Interviewer: The target is the single-stranded DNA-binding protein from Granulicatella sp. zg-ZJ: MNCVNITGYLTKELSLKILENGTKVLNIRLANNQSKKNTSGEYEVCFFNMVAYNQIAENMCQHLKKGDRIGVTGKLISEQYRDKENRECEITKITIQHVDYLM

The starting nanobody, numbered sequentially along its chain, is: QVQLQESGGGTVQPGGSLKLSCSAAPESISRISNMGWFRQAPGQEREFVAGINWIVRTRYYADSVKGRFTISRDNAMNAVYLQMNSVKAEDTAVYYCAANDDAESGFSPSNFDYWGQGTQVTVSS

Computed backbone of the complex, before any changes:
Amino acid sequence: MNCVNITGYLTKELSLKILENGTKVLNIRLANNQSKKNTSGEYEVCFFNMVAYNQIAENMCQHLKKGDRIGVTGKLISEQYRDKENRECEITKITIQHVDYLM
Amino acid sequence: QVQLQESGGGTVQPGGSLKLSCSAAPESISRISNMGWFRQAPGQEREFVAGINWIVRTRYYADSVKGRFTISRDNAMNAVYLQMNSVKAEDTAVYYCAANDDAESGFSPSNFDYWGQGTQVTVSS
């Protein structure tokens, strides 16, 4: 089973990309408030990379802005890429399958 | 890019109260993730006082001001306020409003790109 359910806030303005093959891609970074407080009495915050495709990406760009709250259902993916120095790198992202617009 | 306007500084007796305000121009709001207050006394480095992460809506305080200072936000006015209560002589400093566009940054002065001109707060008998 590979399932993620997270609520959080959009940290940046949304920018829709269109790949050469016509695929629409939206990369976001979502801020999630943890339920536990640190030693200073402040809630810890985690940040997650997420990606949406095509209709989901378009709908998110049409309805959402930086600071908006969403609920995400999706799955973890591992992406490989090469950096500027041609070294093999890996990044974990969440592929968005469903969005609740929470405001 | 982000223009910040401070007000409210002045002279206050020990144990007294003072309220500082800082506003951002409406066109700047999309470039703000964190906003808060720093202070610098003569011969000292600029230090964090209190801040708000606008994205996750959490508030942060330096240990030296916890329980005495309260930071608050006014979304309609695009402003933050610092309510300073039970002030002490060591609170005397120039207070700076600052902002950045990095929701993941901490509240170190080096993480902030936009600064107000500063407002003097003097605590004297």

Designer: All structures and binding effects here are computed estimates that experiments would have to confirm.

Interviewer: The first step makes two replacements in the binder, p.Ser33Thr in CDR1 and p.Arg57Gln in CDR2. What happens?

Designer: The variant is predicted to bind more weakly than the starting design, which remains our reference, the best so far. Originally, Ser33 hydrogen-bonds to target Lys66 and Arg57 lies against target Tyr9. Glutamine may cover that ring less well, but the variant has no reliable pose to check.

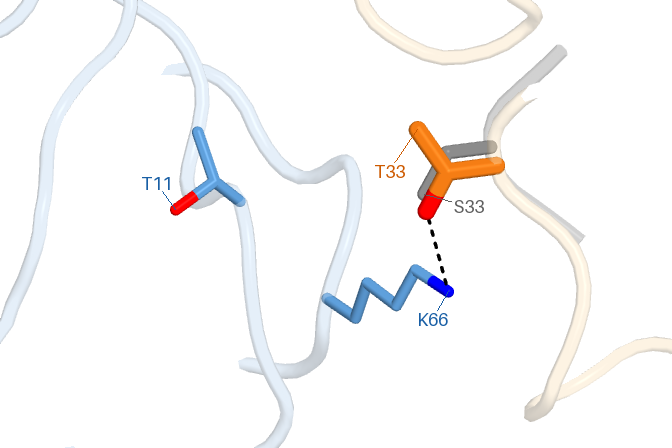
The binder's p.Ser33Thr near target Thr11 and Lys66, with the old side chain gray, the new one orange and target residues blue. Throughout, dashed lines are the polar contacts of just the one model drawn; only those that persist from model to model count as bonds in the text.

Interviewer: What about p.Ile55Gln with p.Tyr60Asn, both in CDR2?

Designer: Predicted binding is much weaker. In the reference, Ile55 rests against target Lys66, while Tyr60 has no consistent partner. Lysine's hydrocarbon stem may prefer a nonpolar neighbor to an amide, though the pair cannot be separated and the new complex is uncertain.

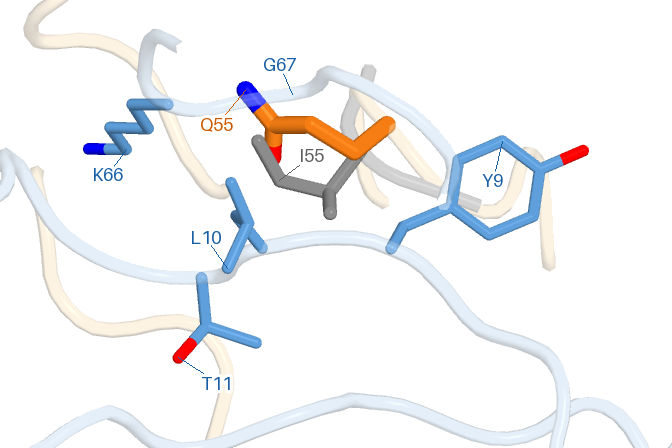
The replacement p.Ile55Gln with target Tyr9, Thr11 and Lys66.

Interviewer: And p.Ser30Leu in CDR1 with p.Arg57Glu?

Designer: The predicted effect is negative, with no dependable pose. Ser30 bonds to target Lys66 through its backbone, which leucine could in principle also do. Glutamate shortens the side chain that meets target Tyr9 and reverses its charge, but either change could be responsible.

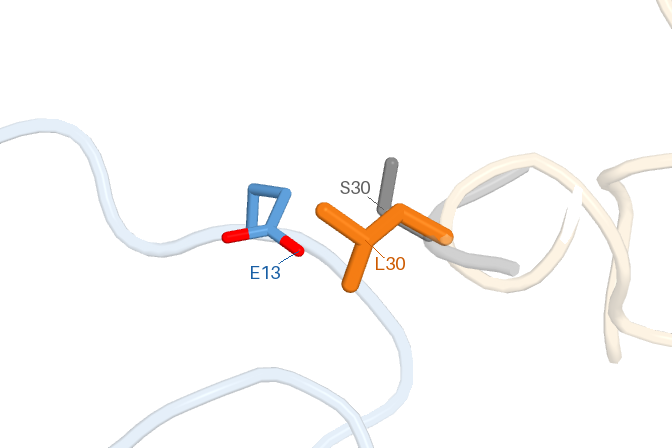
The replacement p.Ser30Leu with target Glu13.

Interviewer: How does p.Val56Thr in CDR2 fare alone?

Designer: Predicted binding is essentially unchanged, so the reference stays. Threonine has valine's branched shape and still sits against target Val45. Its backbone also hydrogen-bonds to target Asn33, without evident benefit.

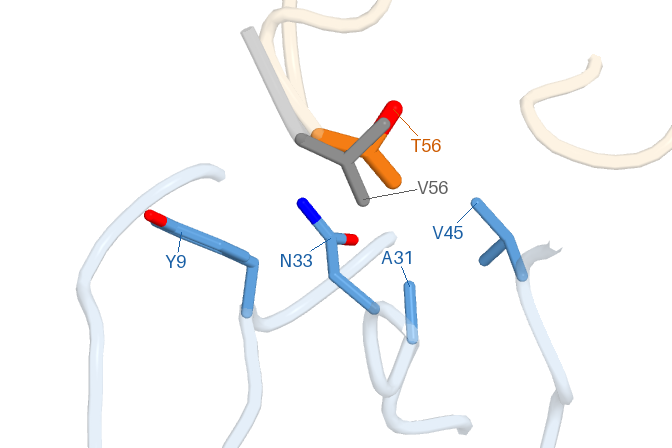
The replacement p.Val56Thr with target Asn33 and Val45.

Interviewer: Next come p.Arg57Trp and, in CDR3, p.Ala103Asn.

Designer: This is expected to be a far weaker binder, and it cannot be placed reliably on the target. Arg57 normally meets target Tyr9, and Ala103 fits against target Thr11. A rigid ring at the first site or a larger, polar group at the second might spoil the fit.

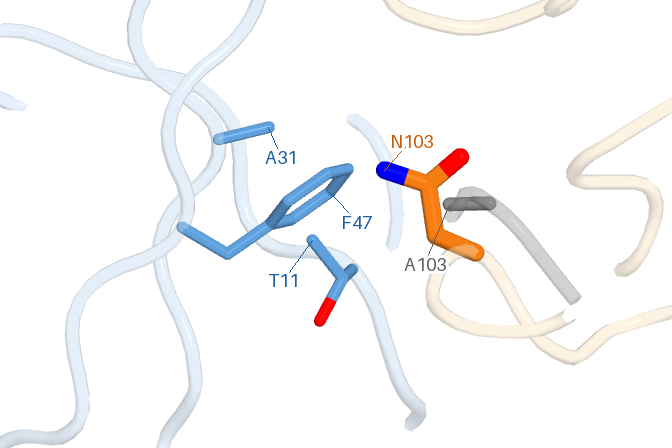
The replacement p.Ala103Asn with target Thr11, Ala31 and Phe47.

Interviewer: What does p.Arg31Met in CDR1 do?

Designer: It is predicted to bind about equally well and is not kept. Arginine and methionine both just graze target Lys66, so this charge seems dispensable. The backbone bond from position 56 to target Asn33 appears here with valine, so it does not require threonine.

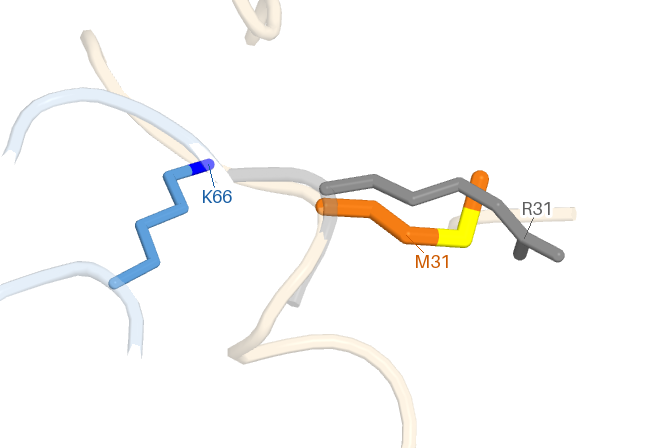
The replacement p.Arg31Met with target Lys66.

Interviewer: Suppose p.Ser30Tyr, p.Arg31Tyr and p.Ile55Leu come together with p.Asp101Asn in CDR3?

Designer: That variant is predicted to bind much worse, and its pose is unresolved. All four original residues touch target Lys66, Arg31 only faintly. Asparagine lacks the charge for Asp101's salt bridge, a plausible cost, though two new rings and a reshaped residue 55 could also disturb the site.

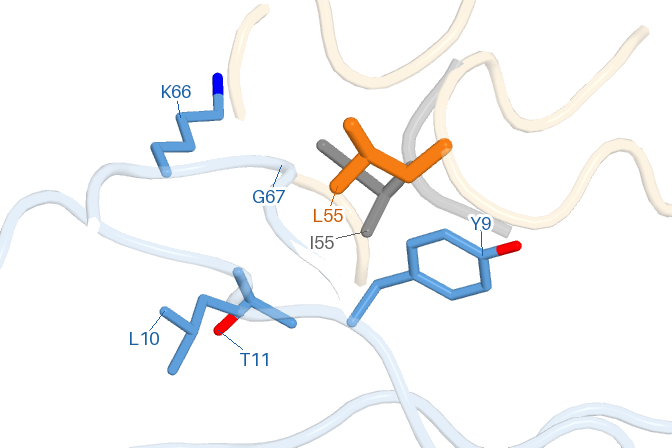
The replacement p.Ile55Leu with target Tyr9, Thr11 and Lys66.

Interviewer: What about p.Thr58Leu in CDR2?

Designer: It is predicted to bind more tightly and becomes the reference. Threonine only brushes target Asn33, whereas leucine reaches target Tyr43, where a longer nonpolar side chain probably buries part of the ring. Nearby, Val56 gains its backbone bond to target Asn33, and Arg57 hydrogen-bonds to the backbone of target Gly67.

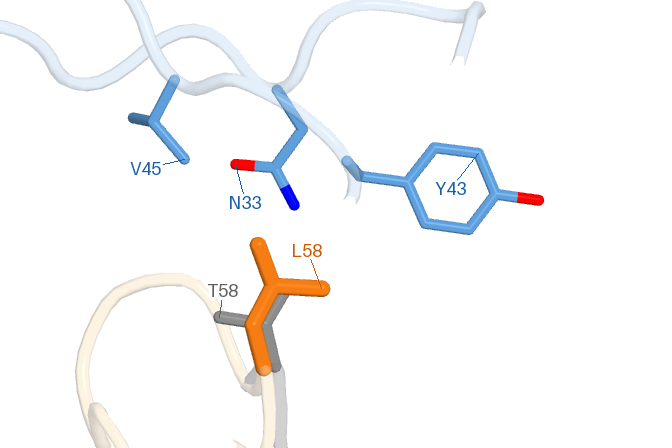
The replacement p.Thr58Leu with target Asn33, Tyr43 and Val45.

Interviewer: Building on that, p.Tyr60Arg with p.Ala103Tyr?

Designer: The predicted effect is strongly negative. In this reference, Tyr60 leans on target Glu42 and Ala103 on target Thr11. Arginine might seem a natural partner for glutamate, but no trustworthy pose emerges. Tyrosine may be too large at 103, although the pairing leaves that unproven.

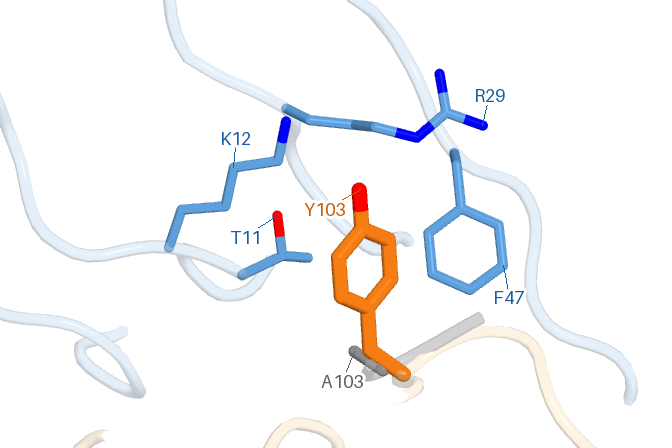
The replacement p.Ala103Tyr with target Thr11, Arg29 and Phe47.

Interviewer: Now p.Val56Thr returns, alongside p.Arg59Pro in CDR2.

Designer: Predicted binding is stronger, and both enter the reference. Thr56 keeps the contact with target Val45 and the backbone bond to target Asn33, though it no longer packs against Asn33. Neither residue at 59 holds a lasting contact. Elsewhere, Ile55 gains contact with target Tyr9, and the binder's own framework Lys66 bonds to the backbone of target Ser40. Since threonine alone was neutral earlier, proline may help by restricting the backbone, but it is never tested separately.

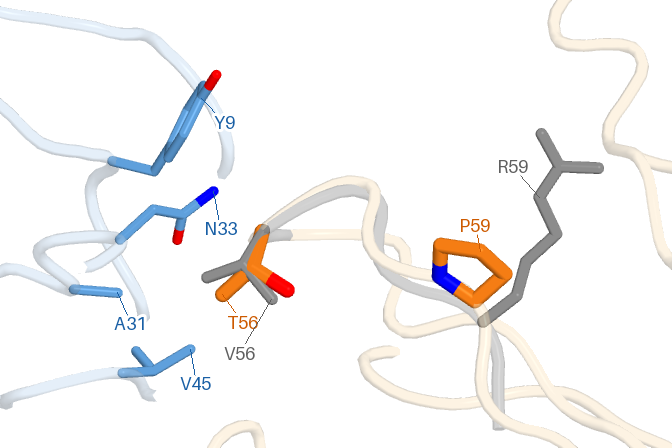
The replacements p.Val56Thr and p.Arg59Pro with target Tyr9, Asn33 and Val45.

Interviewer: What follows from p.Ile32Gln in CDR1, p.Arg57Gly, and p.Asp101Thr and p.Glu104Asp in CDR3?

Designer: The design is predicted to bind far more weakly, without a credible pose. Ile32's backbone and Asp101's charge normally hold target Lys66, Arg57 engages target Tyr9 and Gly67, and Glu104 meets target Arg29 and Phe47. Deleting one side chain, neutralizing another and shortening a third probably weakens several anchors at once.

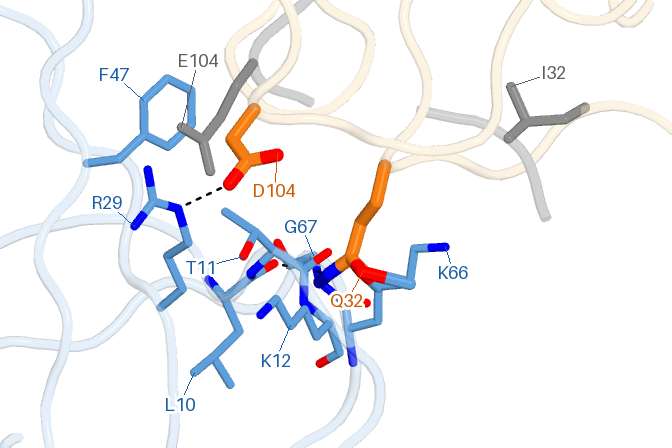
The replacements p.Glu104Asp and p.Ile32Gln with target Arg29, Phe47 and Lys66.

Interviewer: And p.Ile55Arg, p.Thr56Gln, p.Tyr60Ser and p.Glu104Trp?

Designer: A much weaker binder is expected, with its placement uncertain. Arginine would put a positive charge where Ile55 nestles against target Tyr9, Thr11 and Lys66, and tryptophan cannot form the salt bridge to target Arg29. The contacts of Thr56 with target Val45 and Tyr60 with target Glu42 are also at risk, so no single cause stands out.

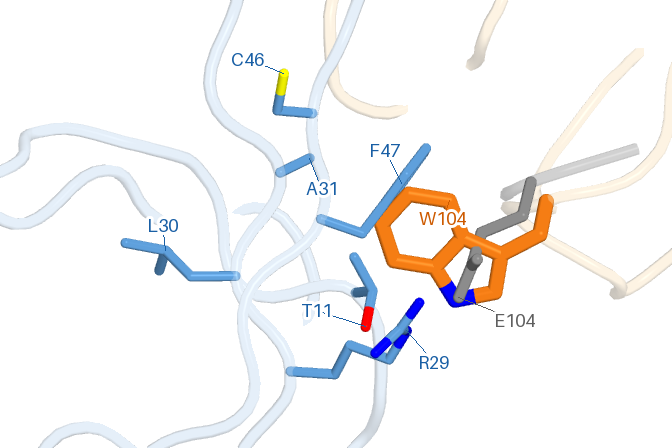
The replacement p.Glu104Trp, laid onto the earlier design's pose, with target Arg29 and Phe47.

Interviewer: Another step combines p.Trp54Leu in CDR2 with p.Gly106Arg, p.Ser108Tyr and p.Phe112Met in CDR3.

Designer: This one is predicted to bind better, and all four are carried forward. None of the old residues touches the target consistently. Of the new ones, only Arg106 does, and just faintly, at the oppositely charged target Glu42. Ile55 even loses its contact with target Tyr9, so the contacts do not explain the gain.

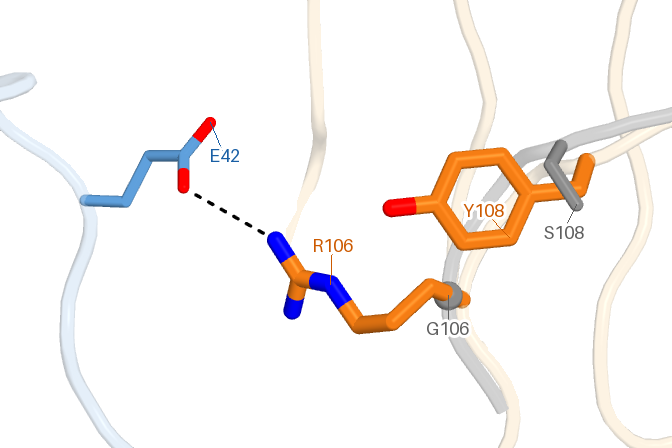
The replacements p.Gly106Arg and p.Ser108Tyr with target Glu42.

Interviewer: What about p.Ile32Lys with p.Ser33Ala?

Designer: The predicted effect is negative. Both positions lose their hydrogen bonds to target Lys66 and now only skim it. Ser30's backbone bond and Asp101's salt bridge go too, while Arg31 gains a backbone bond to that lysine. Removing a hydroxyl and adding a like charge nearby may together unsettle the cluster.

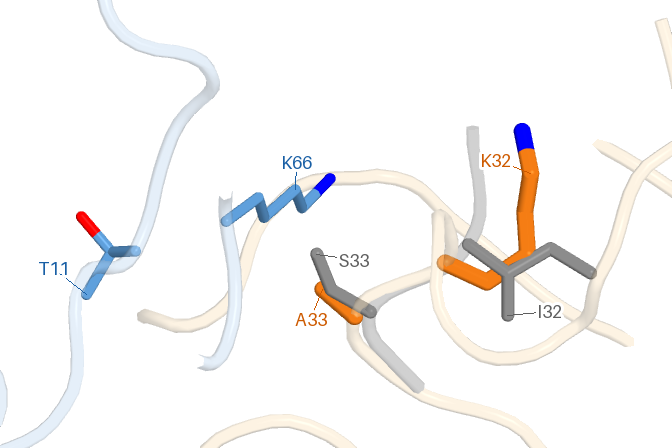
The replacements p.Ser33Ala and p.Ile32Lys with target Thr11 and Lys66.

Interviewer: How does p.Glu104Asp do by itself?

Designer: It is predicted to bind worse. Aspartate preserves the salt bridge to target Arg29 and the contact with target Phe47, but no longer packs against the arginine. Glutamate's extra methylene therefore seems to matter alongside its charge.

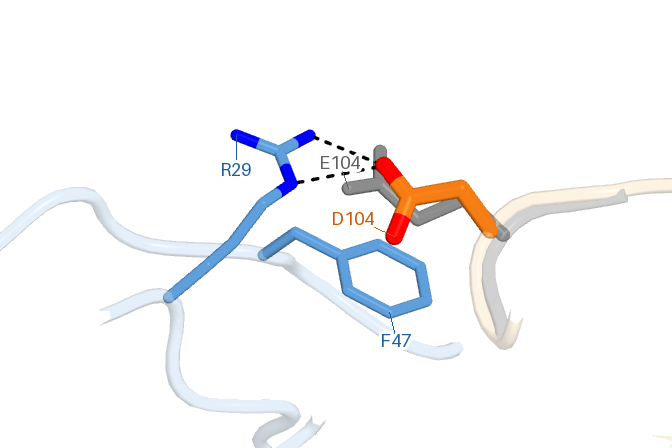
The replacement p.Glu104Asp with target Arg29 and Phe47.

Interviewer: Then p.Ser33Asp and p.Met35Ile in CDR1, with p.Leu54Trp and p.Tyr108Arg?

Designer: Predicted binding is weaker. Asp33 turns serine's hydrogen bond with target Lys66 into a salt bridge, but Ile32 loses its backbone bond there. The other three positions have no stable target contact before or after. The new charge pair may disturb the loop, or the cost may lie with those three.

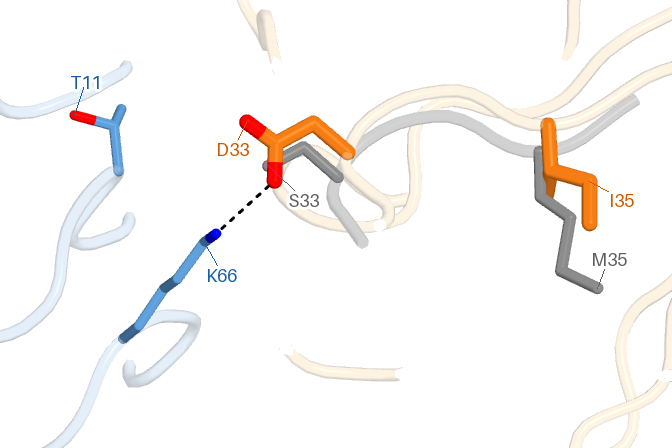
The replacements p.Ser33Asp and p.Met35Ile with target Thr11 and Lys66.

Interviewer: And p.Thr56Ala with p.Ala103Gln?

Designer: The pair is predicted to bind far worse and yields no reliable pose. Alanine offers less surface than Thr56 to target Val45, while glutamine may crowd target Thr11, where Ala103 sits. Their separate effects are unknown.

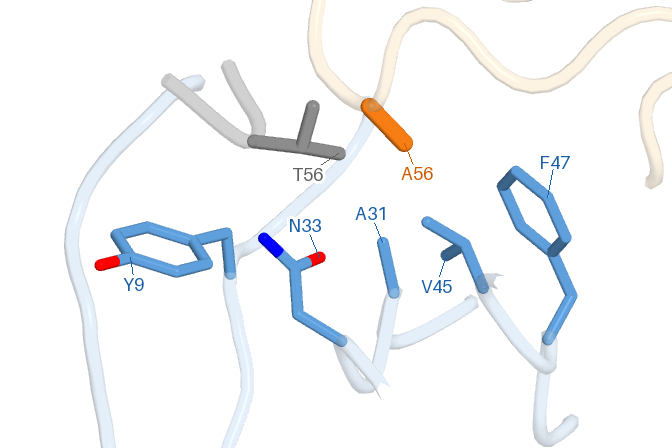
The replacement p.Thr56Ala with target Asn33, Val45 and Phe47.

Interviewer: Which design comes out best overall?

Designer: The one carrying p.Trp54Leu, p.Val56Thr, p.Thr58Leu, p.Arg59Pro, p.Gly106Arg, p.Ser108Tyr and p.Phe112Met. It is predicted to bind far more tightly than the start, with a confidently modelled interface.

Its sequence is: QVQLQESGGGTVQPGGSLKLSCSAAPESISRISNMGWFRQAPGQEREFVAGINLITRLPYYADSVKGRFTISRDNAMNAVYLQMNSVKAEDTAVYYCAANDDAESRFYPSNMDYWGQGTQVTVSS

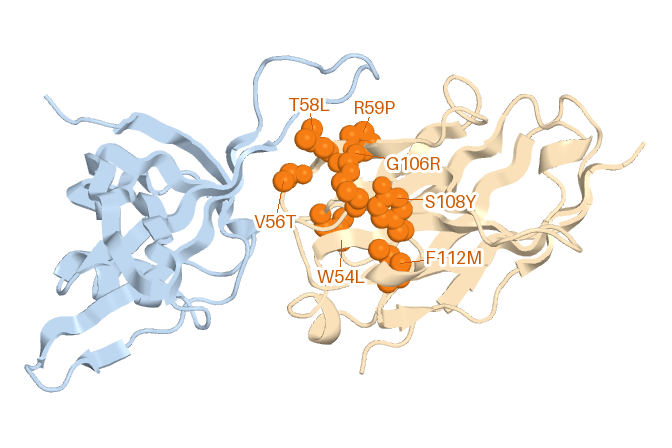
The whole final complex, with the target pale blue, the binder pale orange and side chains that differ from the start as orange spheres.

Interviewer: So what does this target want from a binder?

Designer: The predictions favor surrounding target Lys66 with the backbones of binder Ser30 and Ile32, a small hydroxyl side chain at 33, an acid at 101 and nonpolar Ile55. At 104 they favor glutamate, long enough to pack against target Arg29 and Phe47 while pairing with the arginine.

Along CDR2, they favor valine or threonine at 56 against target Val45, arginine at 57 for target Tyr9 and Gly67, and leucine at 58 against target Asn33 and Tyr43, the only improvement traced to a single replacement. Tyr60 by target Glu42 and small Ala103 by target Thr11 look worth keeping.

They argue against shortening Glu104 and, less certainly because those replacements come in groups, against enlarging Ala103, making position 55 polar, replacing Arg57 or disturbing the bonds around target Lys66.